Mutational analysis of an antibody Fv designed against a DUF503 protein

The target was a DUF503 domain-containing protein from a Chloroflexota bacterium. Its modelled binding site comprised a helical surface and adjoining loops rich in charged residues.

Target sequence: MTVVTVLTVELLIFESASLKDKRSVVRSVLQRTRNKFGVAAAEVDDQDDRTRAKLAFAAISSDSQISHANAQKVIEFLERERLDCQLGEVSTETFSL

Starting Fv: VH: EVQLVESGGGLVQPGGSLRLSCAASGFTISDRSMSWVRQAPGKGLEWVATISRNGKYIYYLDSVKGRFTISRDSSKNTLYLQMNSLRAEDTAVYYCAPLIRGAFEYWGQGTLVTVSS VL: DIQMTQSPSSLSASVGDRVTITCKASQNIYNLLAWYQQKPGKAPKTLIYLADILYTGVPSRFSGSGSGTDFTLTISSLQPEDFATYFCLQSDGDPMTFGQGTKVEIK

Folding the sequences together gives this model.
């Protein structure tokens, strides 16, 4: 059985001065989440918005509890203060394939 | 504009306690992750503690865990560092600074803590 | 802990010189590298964050580059007010760690 949990996150970038600033934050988040959690990750909307980004992550497993737990680890990582990116809307959806 | 004023430093004997304060103006302290960073006289910089914007995540340098407590009072727009069981190696200028996008954005002028018998 | 090896530890330069300072991280820190300037008796000032983004109000003669483990601060034409000590900071790991500093002195 293949289970996929899709996590969609609105990311708010405080006091971003430019699109370069926002894009540097987003690039860092995508690279770090891929490397640290083994998820697929992408910016999926608001690419031209200076202060926010829509990100999507996909965690794949044979067990829905594991797939959901991996998505939760990404959420907790994004709540870390060091980039100081605030989470906006967060949604998860799990699919059995 | 933005100001950070550290206070509460002084001379204390080993094993003693001090409480440092950092009064912020020009921004709301709960809008930032806040940190303490120290610098021993003539030495480099050392991160000490961070409290996240939402207060949910608190981190300490290993050598101060169990001895130091970072906290804040949003109604007074003030960050604190309670320092207990002070040691000679804690002697330093202590700065408070907001953390944003992986960097300390503003720095106060610091308050000197001297631990000496 | 992630070690930040900063080099050189000191340098002497003249006004107008191009100055290059490096930081090497003991492991991948992505772009989570900041540069600070500190003058004697003063608090540090932020120059660069996220490896290559100039902080507001910092002169354009300062620039940062690098990613992963190797990072560079460049001053394209040294000015009298640039004689100071420079520190890098990594903020990917726990604890956050600084380089030991580079002192830039007048020749």
């Amino acid at each position: 059985m293949t289970v996929v949990t899709v996590l969609t996150v609105e990311l708010l970038i405080f006091e971003s001065a430019s699109l370069k600033d926002k894009r540097s934050v987003v690039r860092s988040v995508l690279q770090r989440t891929r490397n640290k959690f083994g998820v697929a990750a992408a910016e999926v909307d608001d690419q031209d918005d200076r202060t926010r980004a829509k990100l999507a992550f996909a965690a794949i497993s044979s067990d829905s509890q594991i797939s959901h737990a991996n998505a939760q680890k990404v959420i907790e990582f994004l709540e870390r203060e060091r980039l100081d990116c605030q989470l906006g809307e967060v949604s998860t959806e799990t699919f059995s394939l | 504009e933005v100001q950070l004023v550290e206070s509460g430093g002084g001379l204390v004997q080993p094993g003693g306690s001090l409480r440092l304060s950092c009064a912020a103006s020009g921004f709301t302290i709960s809008d930032r992750s806040m940190s303490w960073v120290r610098q021993a006289p003539g030495k480099g910089l050392e991160w000490v503690a961070t409290i996240s914007r939402n207060g949910k995540y608190i981190y300490y340098l290993d050598s101060v865990k169990g001895r130091f407590t970072i906290s804040r009072d949003s109604s007074k727009n003030t960050l604190y560092l309670q320092m207990n069981s002070l040691r000679a190696e804690d002697t330093a200028v202590y700065y408070c600074a907001p953390l944003i996008r992986g960097a300390f954005e503003y720095w106060g002028q610091g308050t000197l803590v001297t631990v000496s018998s | 802990d992630i070690q930040m090896t900063q080099s050189p530890s000191s340098l002497s330069a003249s006004v107008g010189d191009r100055v290059t300072i490096t930081c090497k991280a003991s492991q991948n820190i992505y772009n989570l590298l900041a540069w600070y300037q500190q003058k004697p008796g003063k608090a540090p000032k932020t120059l660069i964050y996220l490896a290559d983004i100039l902080y507001t109000g910092v002169p354009s003669r300062f620039s940062g580059s690098g990613s992963g483990t190797d990072f560079t601060l460049t001053i394209s034409s040294l000015q009298p007010e640039d004689f100071a000590t420079y520190f890098c900071l990594q903020s990917d790991g726990d604890p956050m760690t600084f380089g030991q500093g580079t002192k830039v002195e007048i020749k």

All structures and binding effects described here came from computation rather than measurement. Numbering is sequential along each chain. Antibody residues are labelled heavy or light, and unlabelled residues belong to the target. Each variant was built on and compared with the current lead, initially the starting Fv.

Heavy D31E lengthened a CDR-H1 aspartate that only grazed Asp84. When it was introduced, predicted binding held steady, and the lead was unchanged. The glutamate was equally peripheral, which probably explained the indifference.

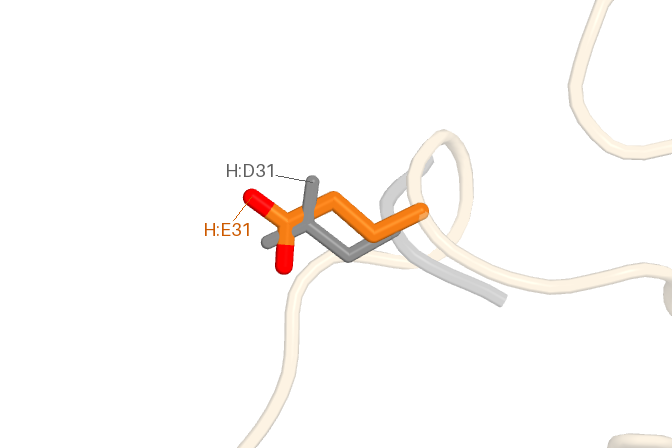
Heavy D31E is shown with the old side chain gray and the new one orange; target residues, blue in other close-ups, are too distant to appear. These views use one predicted model apiece and draw its polar contacts as dashes; the description keeps to bonds found in a majority of the models.

Heavy L99G removed a CDR-H3 side chain that rested against Arg82. Modelled binding improved, and this variant became the current lead. The glycine hardly reached the target, but nearby heavy Arg101 gained packing on Leu83 and hydrogen bonds to Leu83 and Asp84. Although salt bridges to Glu15 and Asp84 were lost elsewhere, glycine may have let CDR-H3 settle better against the target loop.

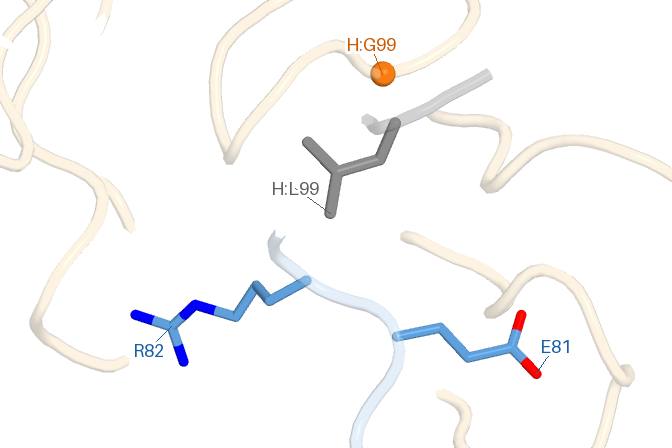
Heavy L99G is shown with target Glu81 and Arg82.

Heavy R32H replaced a CDR-H1 arginine that now had no stable target contact. The variant was expected to bind less avidly than the current lead and was dropped. Histidine also made no stable contact, but heavy Arg101 lost its recent gains and heavy Glu105 lay near the like-charged Glu15, suggesting an indirect effect.

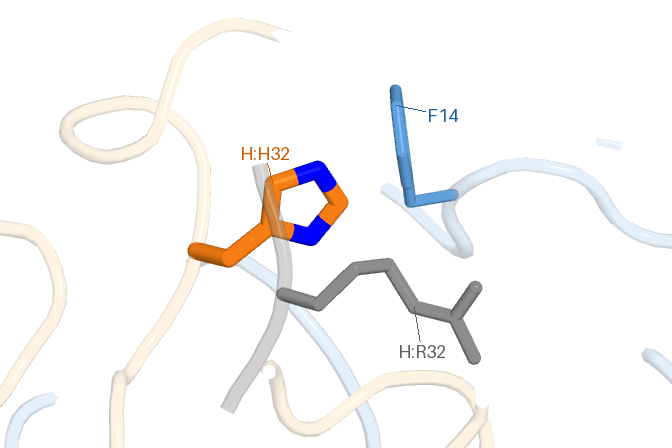
Heavy R32H is shown with target Phe14.

Heavy G99D placed an acid where glycine had skimmed Asp84. The prediction was for weaker binding, so glycine stayed. The aspartate scarcely met Arg82, and light Gly93 lost its backbone hydrogen bond to that residue. Restoring a side chain may have disturbed the fit that glycine allowed.

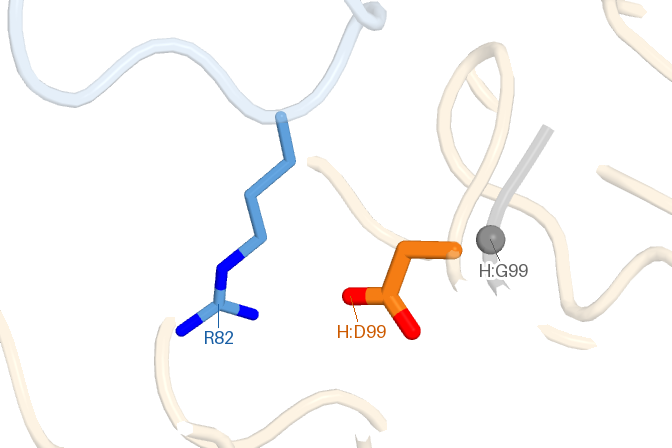
Heavy G99D is shown with target Arg82.

Heavy Y57P and heavy G99Q were introduced together. The CDR-H2 tyrosine had hydrogen-bonded to Glu79 and lain against Glu79 and Arg80, while the glycine grazed Asp84. All told, the variant was predicted to bind more weakly and was set aside. Proline held no steady contact, and glutamine remained marginal. Either lost aromatic packing or added bulk in CDR-H3 could have been responsible.

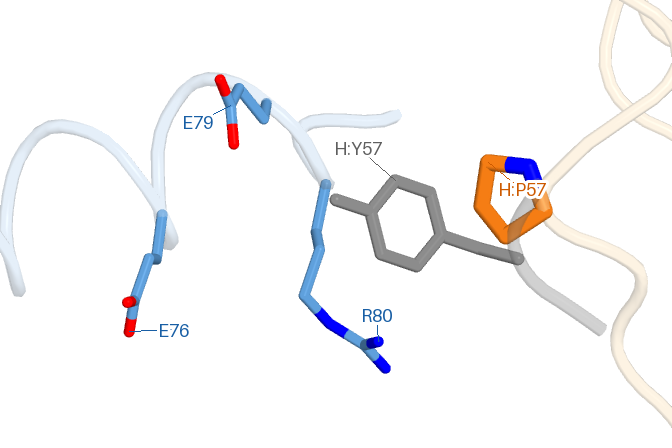
Heavy Y57P is shown with target Glu76, Glu79 and Arg80.

Heavy Y57T changed the same tyrosine alongside light D92N, at a CDR-L3 aspartate that formed salt bridges with Arg32 and Lys36 and a backbone hydrogen bond to Arg82. Computed affinity was compromised, and neither mutation was kept. Threonine only brushed Arg80, and the neutral asparagine gave up the salt bridges. Both losses plausibly mattered, but their effects could not be separated.

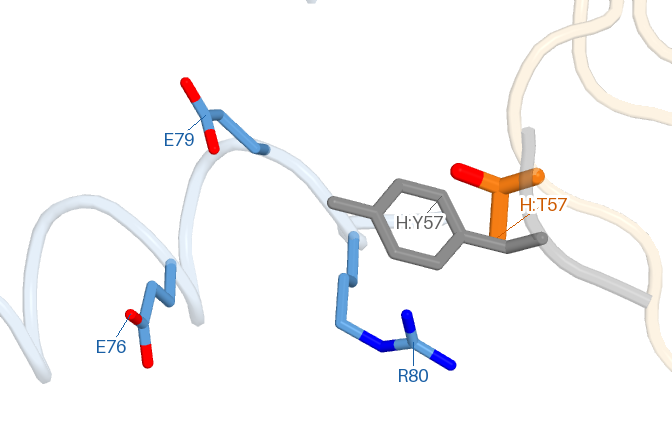
Heavy Y57T is shown with target Glu76, Glu79 and Arg80.

Light I53Y enlarged a CDR-L2 residue that sat against Lys20 and Asp21. With this mutation, predicted binding declined, and isoleucine was retained. Tyrosine preserved the packing and added a hydrogen bond to Ser18, but light Asp92 lost its salt bridge to Arg32 and heavy Arg101 its packing on Leu83. These distant losses may have outweighed the local gain.

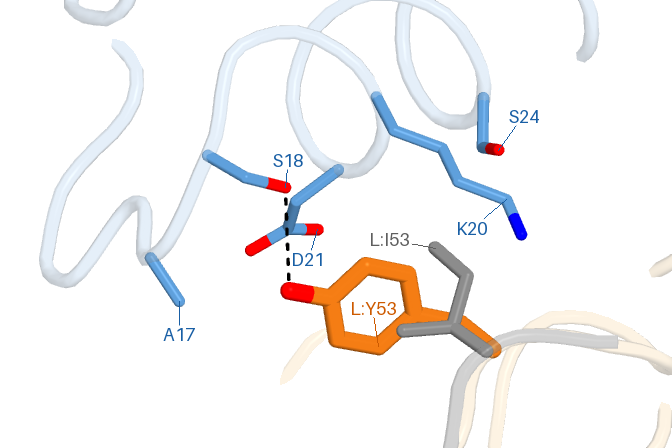
Light I53Y is shown with target Ser18, Lys20 and Asp21.

Light D92E and light G93D altered the aspartate paired with Arg32 and Lys36 and its neighbouring glycine, both of which hydrogen-bonded to Arg82 through their backbones. Modelled binding improved, and both mutations entered the current lead. Glutamate kept the salt bridges and made a backbone hydrogen bond to Arg32, whereas light Asp93 had no lasting contact. Elsewhere, heavy Arg53 gained a salt bridge to Glu81. Longer reach or extra negative charge near this basic patch may have helped, though neither mutation was tested alone.

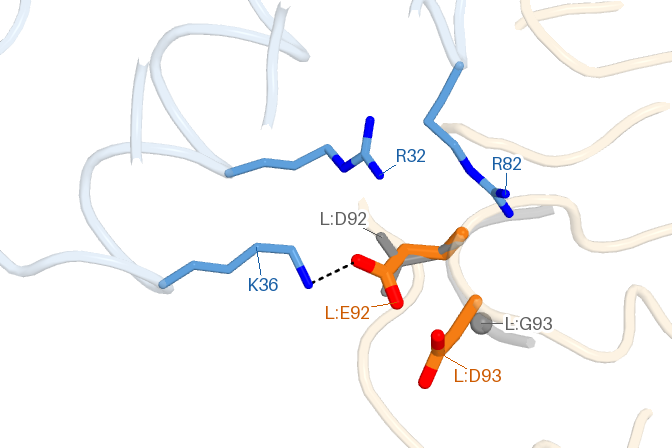
Light D92E and light G93D are shown with target Arg32, Lys36 and Arg82.

Light N31K replaced a CDR-L1 asparagine that hydrogen-bonded to Ser28 and the backbone of Ser24. The variant was expected to bind far less avidly and was discarded. Lysine found no steady partner, suggesting that a long, charged side chain could not substitute for the compact amide against this helix.

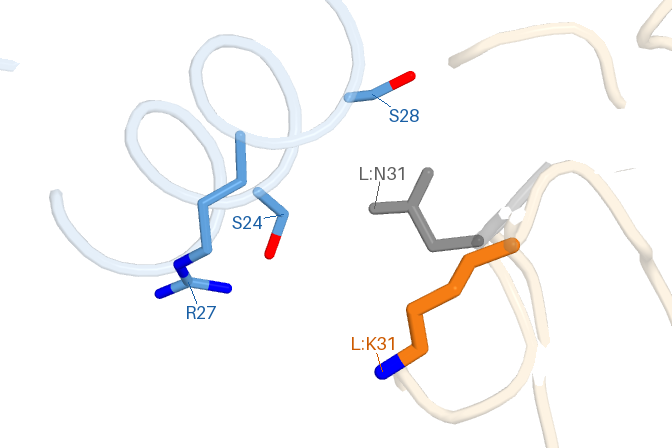
Light N31K is shown with target Ser24, Arg27 and Ser28.

Heavy I100Y changed a CDR-H3 isoleucine whose backbone hydrogen-bonded to Asp84. On this prediction, the mutation weakened binding, and it was not kept. Tyrosine retained that bond and added others to Asp21 and the Glu15 backbone, but heavy Arg101 and heavy Gly102 lost hydrogen bonds to Asp84. Accommodating the ring may have displaced the rest of the loop.

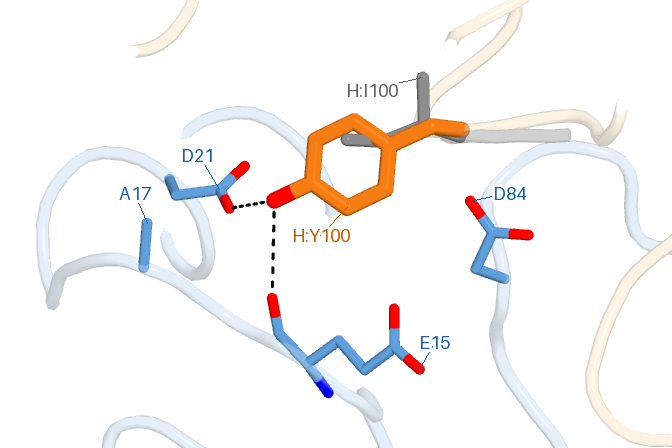
Heavy I100Y is shown with target Glu15, Ala17, Asp21 and Asp84.

Heavy N54R was combined with heavy G99D. The CDR-H2 asparagine had lightly touched Glu79 and Glu81, as the glycine had Asp84. Overall, the variant was computed to bind much more weakly and was dropped. Arginine bonded to Glu81 through its backbone, aspartate had no stable contact, and heavy Ser33 and heavy Ile100 lost hydrogen bonds to Asp84. Heavy G99D had been unfavorable alone in an earlier lead and probably contributed.

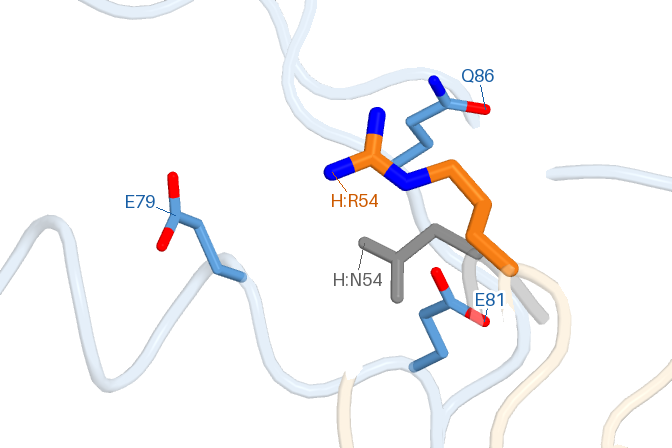
Heavy N54R is shown with target Glu79, Glu81 and Gln86.

Light D94Y replaced a CDR-L3 aspartate that formed a salt bridge with Arg82. Predicted affinity was reduced, and the lead stood. Tyrosine lay against Arg82 instead, while heavy Arg101 and heavy Gly102 lost hydrogen bonds to Asp84, possibly because its bulk shifted the interface.

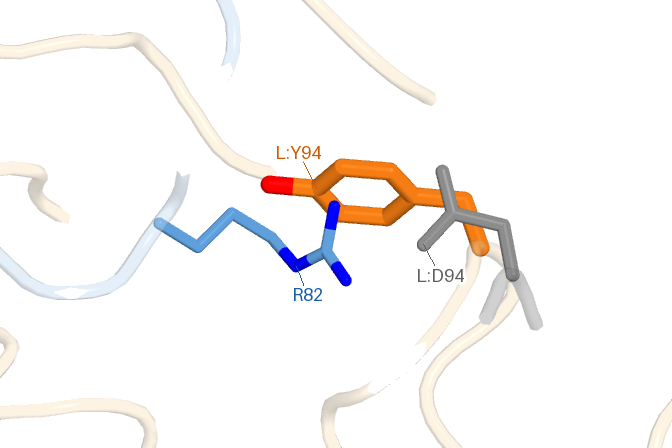
Light D94Y is shown with target Arg82.

Light D94T exchanged the same salt-bridging aspartate for a small neutral residue. When it was introduced, computed binding stayed about the same, and the lead kept aspartate. Threonine made only glancing contact with Arg82. The salt bridge therefore seemed dispensable, and the tyrosine result more likely reflected size than lost charge.

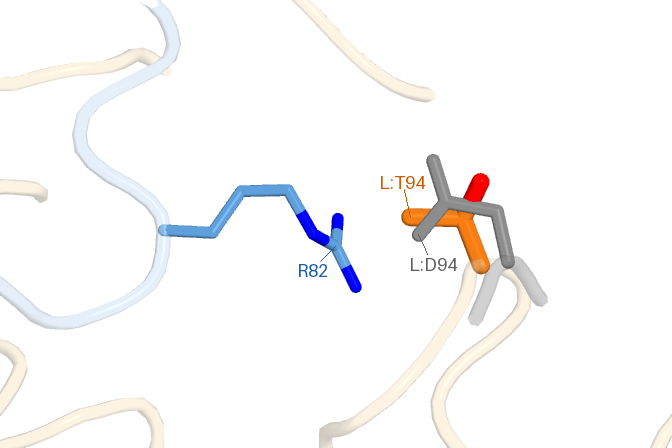
Light D94T is shown with target Arg82.

Heavy R101F replaced a CDR-H3 arginine that paired with Asp21, rested on Val25 and hydrogen-bonded to the backbones of Phe14, Leu83 and Asp84. Modelled binding improved, and the variant became the current lead. Phenylalanine nestled among Ile13, Phe14, Asp21, Val25 and Cys85, keeping its own backbone hydrogen bond to Asp84. This largely hydrophobic pocket apparently suited an aromatic ring better than a charged group that is costly to bury.

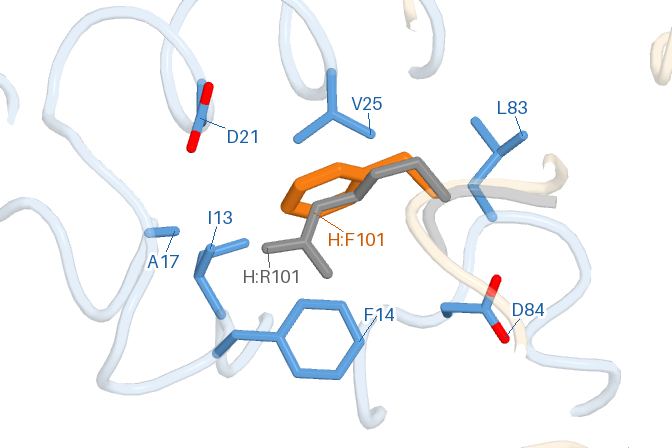
Heavy R101F is shown with target Ile13, Phe14, Asp21, Val25 and Asp84.

Heavy S52D and light N31S changed a CDR-H2 serine that grazed Arg80 and the asparagine bonded to Ser24 and Ser28. The variant was expected to bind less avidly and was not retained. Neither new residue held a steady contact. Serine may have been too short to reach the helix, although the added acid could also have contributed.

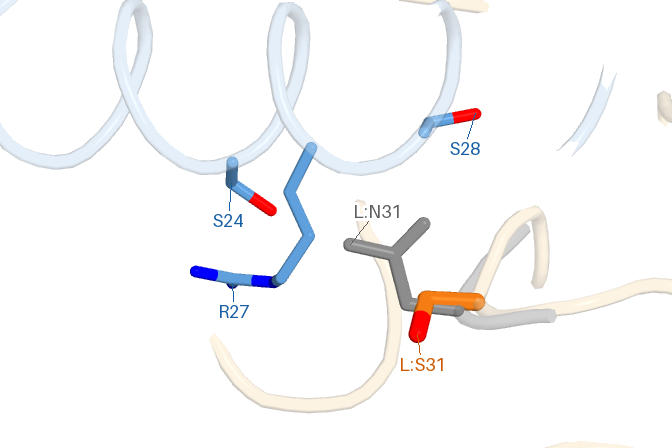
Light N31S is shown with target Ser24, Arg27 and Ser28.

Light N31K was then made in the lead carrying heavy Phe101, again replacing the partner of Ser24 and Ser28. The prediction was for far weaker binding, so asparagine stayed. Lysine lost the hydrogen bonds and lay near Arg27, where charge repulsion probably added to the penalty.

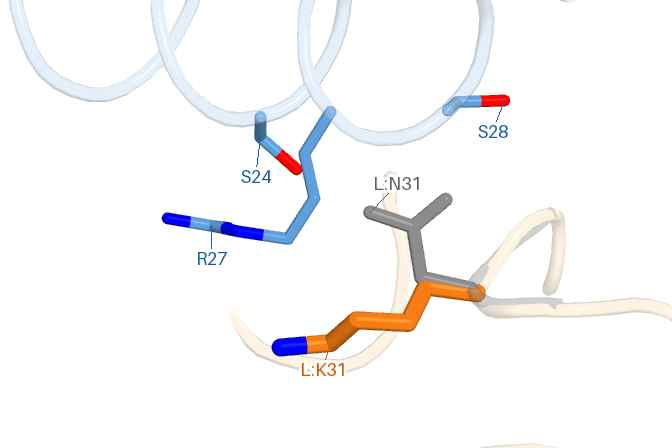
Light N31K is shown with target Ser24, Arg27 and Ser28.

Heavy Y57R and light Y30S removed a tyrosine from each chain. The heavy tyrosine had covered Glu79 and Arg80, while the light one lay along Gln31, Arg32 and Asn35 and hydrogen-bonded to Asn35. All told, the variant was predicted to bind much more weakly and was discarded. Arginine formed a salt bridge with Glu79, but serine touched only Arg32, and light Asn31 lost its bond to the Ser24 backbone. Reduced aromatic packing was a likely cause, though neither mutation was isolated.

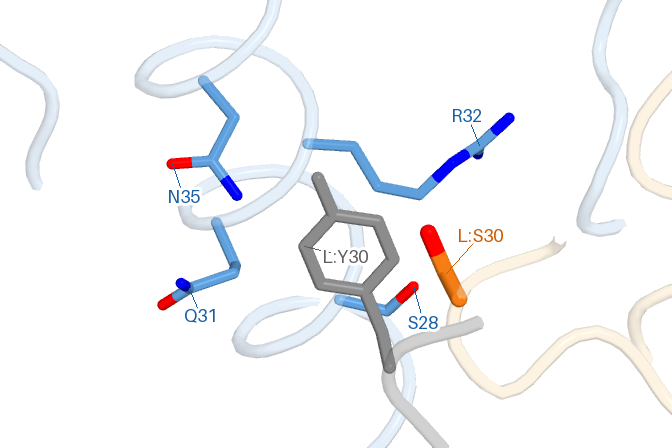
Light Y30S is shown with target Ser28, Gln31, Arg32 and Asn35.

The best design overall carried heavy L99G, heavy R101F, light D92E and light G93D. Its predicted binding was far better than that of the starting Fv, and its interface was modelled with confidence.

Final Fv: VH: EVQLVESGGGLVQPGGSLRLSCAASGFTISDRSMSWVRQAPGKGLEWVATISRNGKYIYYLDSVKGRFTISRDSSKNTLYLQMNSLRAEDTAVYYCAPGIFGAFEYWGQGTLVTVSS VL: DIQMTQSPSSLSASVGDRVTITCKASQNIYNLLAWYQQKPGKAPKTLIYLADILYTGVPSRFSGSGSGTDFTLTISSLQPEDFATYFCLQSEDDPMTFGQGTKVEIK

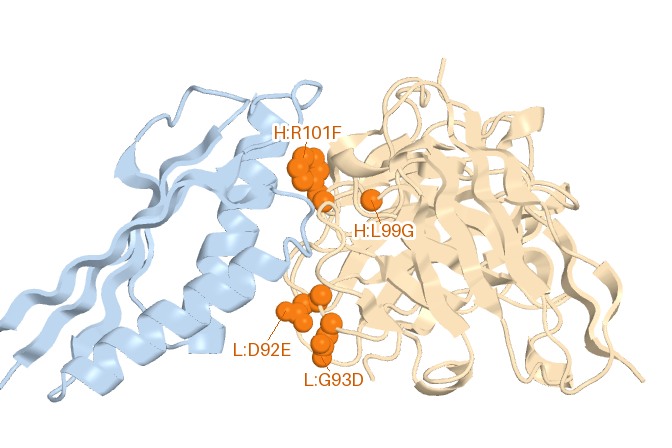
The final complex is shown with the target pale blue, the Fv pale orange and side chains that differ from the start as orange spheres.

Taken together, the predictions favored a CDR-H3 with phenylalanine at heavy 101 for the hydrophobic pocket, glycine at heavy 99, and backbone hydrogen bonds from heavy 100 to 102 to Asp84. Along the helix, they favored asparagine at light 31 for Ser24 and Ser28. Paired mutations gave less direct support for acids at light 92 and 93, the former facing Arg32 and Lys36, and for tyrosines at light 30 and heavy 57. Light 94 accepted aspartate or threonine. The predictions argued against lysine at light 31, aspartate at heavy 99 and histidine at heavy 32. They also disfavored tyrosine at light 53, light 94 or heavy 100, where new local contacts came with losses elsewhere.